The starting design is a 72-residue helical minibinder, modelled against a Nudix hydrolase domain-containing protein from Paraburkholderia. Structures and outcomes alike are computed here, with no lab measurement behind them.

The target: MAMKHRATVICHEAGHVLLVARTLSRWALPGGRVKPGETLRDAALRELREETSLQAMNVTYLFQFGGIRTRHYVFVATLPGDAIPKPANEIERCGWFPVSRIASLPASVSTRGIVQLMGHAMGALKRPHEGMRAARRRLRKQNAGTLGAYEHAPTRKRGHAAKRGKRTLR

The starting binder: MKEILEKAIEKYEKGEVSPKILIIVFGIEASRQGIEPSMELNEKFNEAMRKYGGDARKFVEELRKILEEFEQ

Predicted complex (target, then binder):
């Protein structure tokens, strides 16, 4: 069996990474196989755009990560400040997830391993600051646009949800 | 690049990161500063990790040597 080579892309901000999922599939990092005549770097840029509608300003190669039948060439993307991901092509959903949540998400084994490595590296680099709160709020708003549309099936049953605050006093 | 590498090495020597995380931290910080290490450079760092990652002094010496050769 030939080893598959995949360009795999990390977008990260405020302790979160961007993940994508096809219908009924586990969460994965954006990415895909290299086309004939295409470099891994170009494949990373193309796959990110095709799956999330994001046009990265650049991608920087970091490391290889090996699965049983797939070798991931992992890049980190630099995104414009106003970038908003939207699922595209065969991707049904995309969203920003805290790296700390990767262990509890239904994610592919390789995605989980890569995200855990990134979480350790990001933790070693920085401390939280005031800009972090604003960034997290922006990412939550983006998630509402992409995941909310996914969950906009009309109807979930009323609103339970909500009488929010009332429950806290009990 | 040399300053970025030395900061990553410092974290490694303090026990804050593993050999693999050292290399990833280097790449992330380079990206943040708008510097793009070539894939060849990063592959040589990863080769050094596979060969010498169990010998901290040798690993660090090799990383410095590799970067110096690339910056000539």
């Amino acid at each position: 069996m030939a080893m598959k080579h995949r360009a795999t892309v990390i977008c990260h901000e405020a302790g979160h990474v961007l993940l994508v999922a096809r219908t009924l599939s586990r969460w994965a990092l954006p990415g895909g196989r290299v086309k004939p005549g295409e470099t891994l770097r170009d494949a990373a840029l193309r796959e990110l755009r095709e799956e999330t509608s994001l046009q990265a300003m650049n991608v920087t190669y970091l490391f290889q990560f090996g699965g049983i039948r797939t070798r991931h060439y992992v890049f980190v993307a630099t995104l414009p400040g106003d970038a908003i991901p939207k699922p595209a092509n065969e991707i049904e959903r995309c969203g920003w997830f805290p790296v700390s949540r990767i262990a509890s998400l239904p994610a592919s084994v390789s995605t989980r391993g890569i995200v855990q490595l990134m979480g350790h590296a990001m933790g070693a680099l920085k401390r939280p600051h005031e800009g972090m709160r604003a960034a997290r709020r922006r990412l939550r708003k983006q998630n509402a646009g992409t995941l909310g549309a996914y969950e906009h099936a009309p109807t979930r049953k009323r609103g339970h949800a909500a009488k929010r605050g009332k429950r806290t006093l009990r | 690049m040399k300053e970025i590498l030395e900061k990553a090495i410092e974290k490694y020597e303090k026990g804050e990161v593993s050999p693999k995380i050292l290399i990833i931290v280097f790449g992330i910080e380079a990206s943040r500063q708008g510097i793009e290490p070539s894939m060849e450079l990063n592959e040589k760092f990863n080769e050094a990790m596979r060969k010498y990652g169990g010998d901290a002094r040798k690993f660090v010496e090799e990383l410095r040597k590799i970067l110096e050769e690339f910056e000539q």

The binder's second helix lays Ile21, Ile24, Val25 and Ile28 against a largely hydrophobic patch, formed by the target's helix around Ala121 and its strand residues Leu62 and Phe63. The third helix meets the same strand at Tyr61, using Met39, Asn42 and Glu43. Each round edits the best design so far, called the reference, and replacements carry forward only if they improve on it.

Round 1 changes Glu29 to Phe in the second helix, where the glutamate only grazes target Leu125. Where this replacement is made, predicted affinity falls steeply. The phenylalanine finds no lasting partner, and binder Lys11, Ser31 and Arg32 lose contacts while Ile4 reaches target Leu125. The ring may disturb how the helices sit.

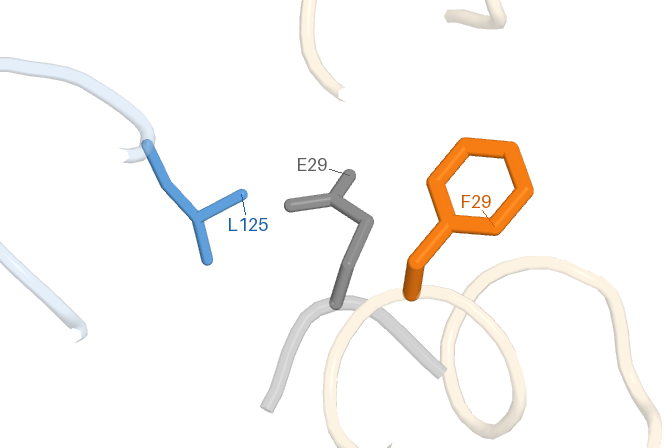
Glu29 to Phe beside target Leu125, with the old side chain gray, the new one orange and the target blue. Throughout, dashed lines are the polar contacts of just the one model drawn; the discussion ignores those that don't recur across predictions.

Round 2 tries Ile21 to Val, at a residue resting on target His120 and Ala121. Engineered into the reference, it roughly preserves predicted binding. Valine keeps both partners, so isoleucine's extra carbon seems dispensable.

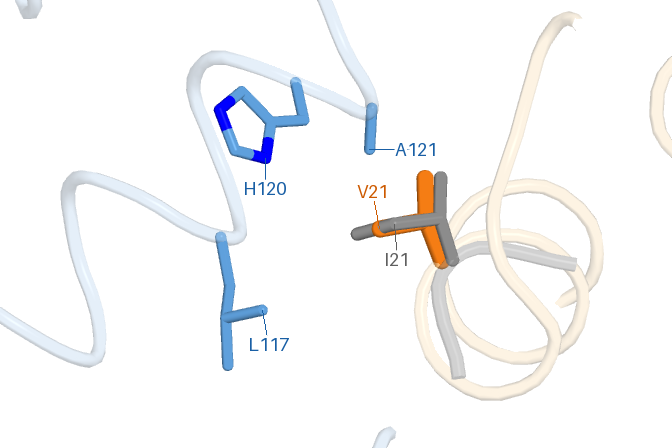
Ile21 to Val, with target Leu117, His120 and Ala121.

Round 3 returns to the edge of target Leu125 with Glu29 to Ala. This makes the design bind far worse in the prediction, and it can no longer be placed reliably. Since a small side chain also fares badly, bulk alone is an unlikely explanation at this position.

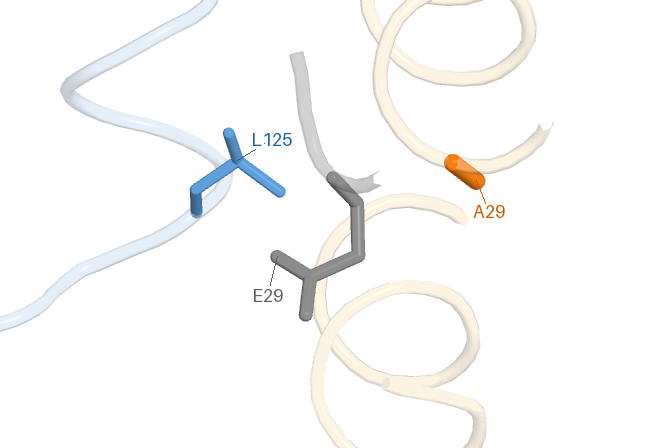
Glu29 to Ala near target Leu125.

Round 4 changes Val17 to Met, in a loop that brushes target Ala124. The replacement leaves a binder predicted to be about equally good. Methionine settles against Ala124, but binder Arg32 leaves target Leu125 and Glu43 loses its hydrogen bond to target Tyr61, perhaps cancelling the gain.

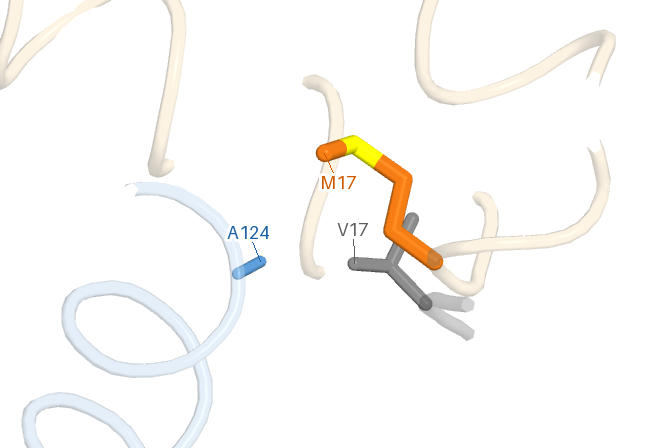
Val17 to Met beside target Ala124.

Round 5 pairs Glu36 to Val with Met39 to Thr. Glu36, in a loop, forms a salt bridge with target Arg41 and a hydrogen bond with Asn58, while Met39 lies against target Leu40, Tyr61 and Tyr73. Carrying both replacements, the binder is predicted to bind much like the reference. Valine keeps only packing against Asn58, and threonine only against Tyr61. Binder Asn46 gains contacts with target Leu62 and Phe63, which may compensate.

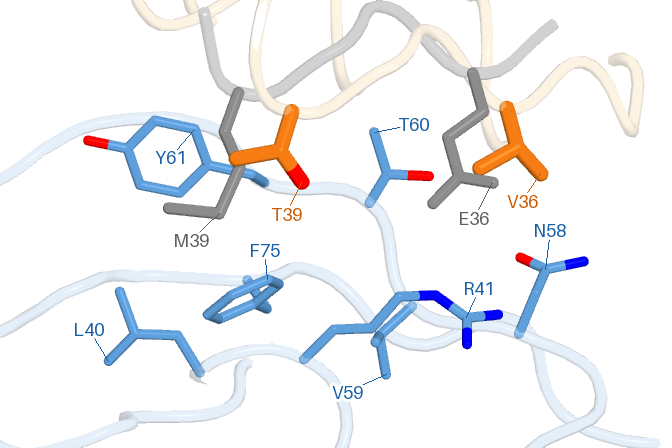
Glu36 to Val and Met39 to Thr, with target residues including Leu40, Arg41, Asn58 and Tyr61.

Round 6 tries Glu29 to Tyr, again at the light contact with target Leu125. There is reason to expect much weaker binding. No dependable arrangement emerges, so a ring with a hydroxyl apparently cannot stand in for glutamate either.

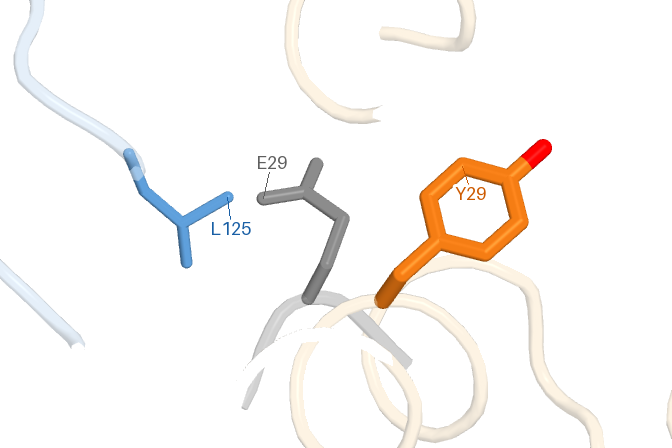
Glu29 to Tyr near target Leu125.

Round 7 changes Ile28 to Gln, where the isoleucine nestles among target Leu62, Met118, Met122 and Leu125. With this replacement, computed affinity plunges. The binder's placement becomes uncertain, plausibly because a polar amide is costly to bury among greasy side chains.

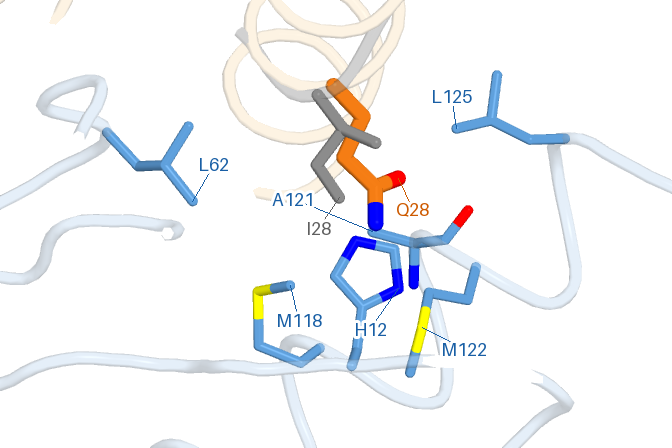
Ile28 to Gln, overlaid on the reference pose, with target Leu62, Met118, Met122 and Leu125.

Round 8 makes Arg50 to Lys, at a third-helix position with no persistent target contact. Built into the reference, it leaves modelled binding about the same. Lysine also stays clear of the target and keeps the positive charge. Binder Glu43 loses its hydrogen bond to target Tyr61, apparently at little cost.

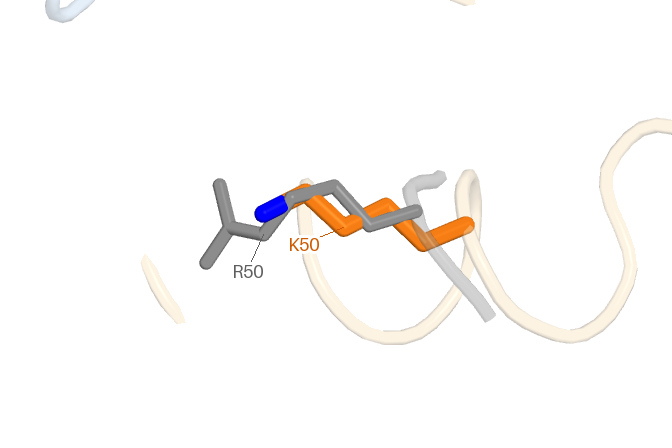
Arg50 to Lys, with no target residue close enough to draw.

Round 9 combines Lys11 to Glu with Ile28 to Leu. Lys11, in the first helix, hydrogen-bonds to the backbone of target Ala124, and Ile28 sits in the hydrophobic patch. The prediction is that the pair makes little difference to binding. The hydrogen bond goes, while leucine touches target Leu62, Val76, Met118, Ala121 and Leu125. A hydrophobe of the same size seems to suit the patch.

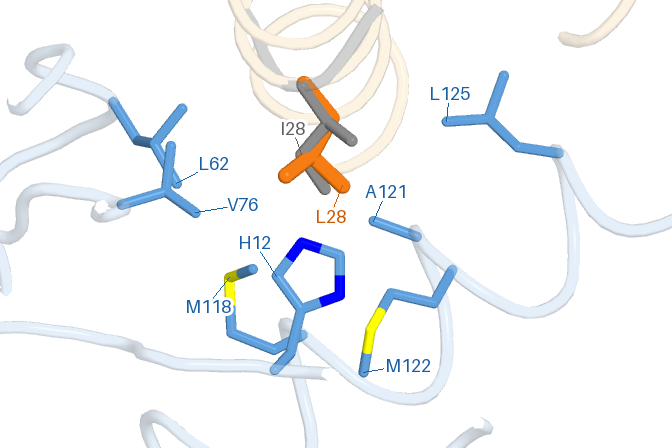
Ile28 to Leu among target Leu62, Val76, Met118, Ala121 and Leu125.

Round 10 joins Lys11 to Leu, at that same hydrogen bond, with Ile24 to Phe, where isoleucine leans on target Phe63 and Ala121. Together they leave a far weaker binder in the prediction, with no trustworthy placement. Losing Lys11 is tolerated in round 9, so crowding by the ring is the likelier cause, though neither replacement is tested alone.

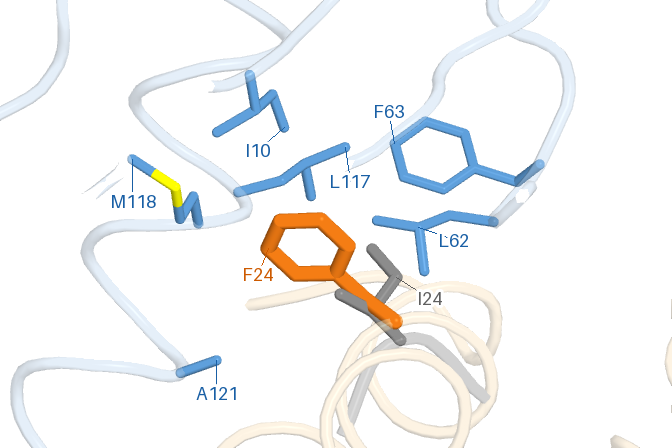
Ile24 to Phe, with target Leu62, Phe63, Leu117, Met118 and Ala121.

Round 11 tries Lys20 to Glu and Asn42 to Glu. Lys20 lies along target Phe63 and Leu117, and Asn42 hydrogen-bonds to the backbone of target Tyr61. Carrying both, the binder is expected to bind far worse than the reference. Its position is unresolved. Two new carboxylates may be hard to accommodate at the interface, but their effects cannot be separated.

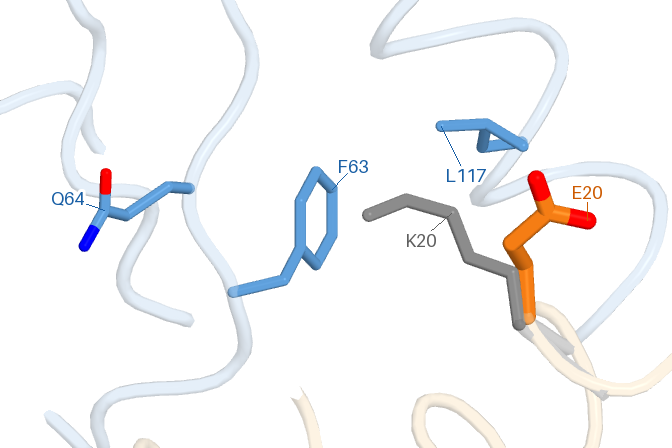
Lys20 to Glu, overlaid on the reference pose, with target Phe63, Gln64 and Leu117.

Round 12 makes Ile28 to Trp in the hydrophobic patch and Met39 to Trp against target Leu40, Tyr61 and Tyr73. We can expect weaker binding. Trp28 reaches target His12 and Val76 but gives up Leu62 and Leu125, while Trp39 loses Tyr73. One or both rings may be too large to sit well.

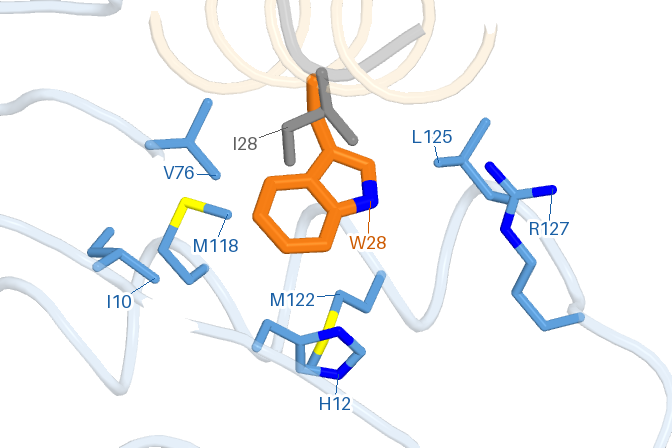
Ile28 to Trp, with target His12, Val76, Met118, Met122 and Leu125.

Round 13 couples Val17 to Asp, at the fringe of target Ala124, with Ile28 to Val in the patch. Where both are made, predicted affinity drops sharply. Asp17 still only skims Ala124, and Val28 retains just target Leu125. Valine may underfill the patch, although the loop's new charge could contribute.

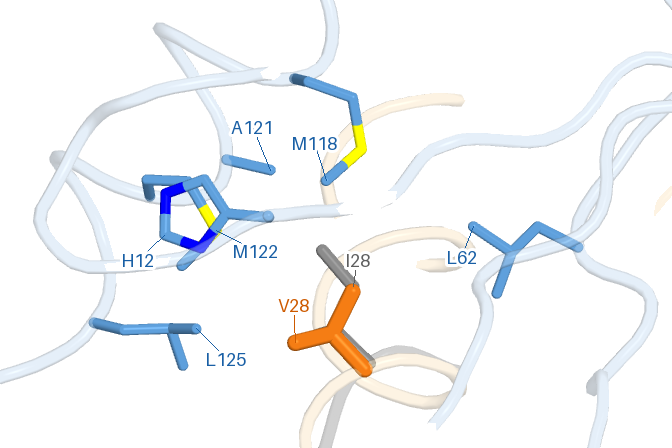
Ile28 to Val, with target Leu62, Met118, Met122 and Leu125.

Round 14 changes Asn42 to Thr, where asparagine both touches target Tyr61 and bonds to its backbone. Engineered into the reference, this tightens predicted binding, and the variant becomes the new reference. Threonine gives up that hydrogen bond but rests against target Tyr61 and Leu62, and binder Asn46 now bonds to the Leu62 backbone. The compact, partly nonpolar side chain may seat the third helix better along the strand.

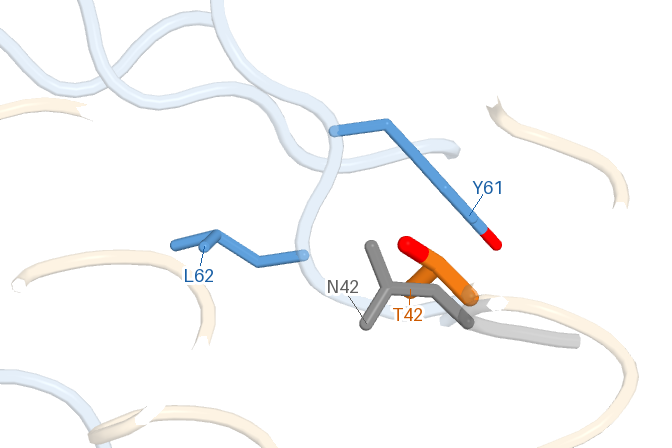
Asn42 to Thr beside target Tyr61 and Leu62.

Round 15 adds Glu29 to Val and Glu43 to Gln. In this reference, Glu29 rests on target Leu125, and Glu43 hydrogen-bonds to target Tyr61 and Gln64. The pair makes modelled binding far worse, and no reliable complex emerges. That fits the earlier sensitivity of Glu29, though neutralizing Glu43 may also matter.

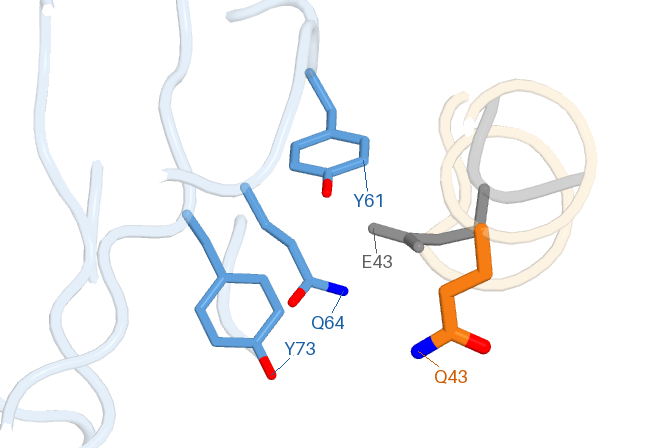
Glu43 to Gln, overlaid on the reference pose, with target Tyr61, Gln64 and Tyr73.

Round 16 makes Met49 to Ala in the third helix and Gly54 to Lys in a loop, neither in sustained contact with the target. The pair leaves a stronger predicted binder and is kept. Neither new residue engages the target, so contacts don't explain the gain, and neither can be credited alone.

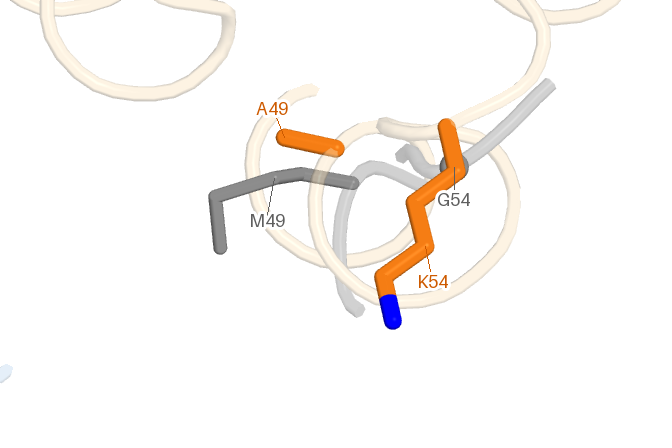
Met49 to Ala and Gly54 to Lys, with no target residue close enough to draw.

The best design carries Asn42 to Thr, Met49 to Ala and Gly54 to Lys. It has a confidently modelled interface and is predicted to bind far better than the start.

Its sequence: MKEILEKAIEKYEKGEVSPKILIIVFGIEASRQGIEPSMELTEKFNEAARKYGKDARKFVEELRKILEEFEQ

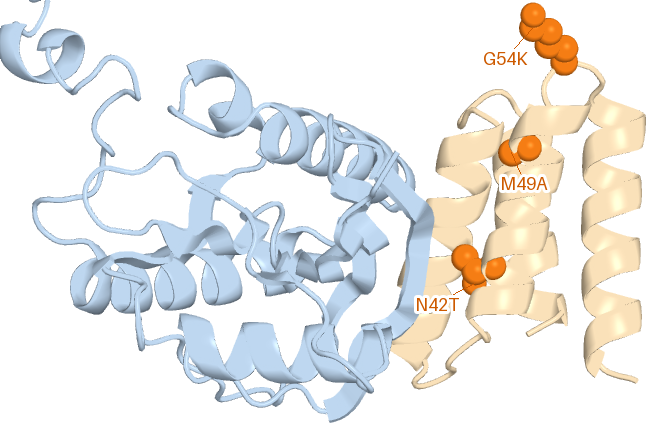
The whole final complex, with the target pale blue, the binder pale orange and side chains that differ from the start as orange spheres.

For this target, the predictions favor medium-sized aliphatic side chains on the binder's second helix, facing target Phe63, Met118, Ala121 and Leu125. That means isoleucine or valine at 21, the original Ile24 and Val25, and isoleucine or leucine at 28. Avoid glutamine at 28. Paired replacements also caution against valine or tryptophan there, phenylalanine at 24, and glutamates at 20 and 42 together. Keep Glu29: its modest contact doesn't explain its importance, but every variant lacking it fares far worse.

Along the target's strand, the predictions favor Thr42 against Tyr61 and Leu62, with binder Glu43 and Asn46 supplying hydrogen bonds. Binder positions 11, 36 and 39 look more forgiving, and away from the interface, Ala49 and Lys54 are favored as a pair.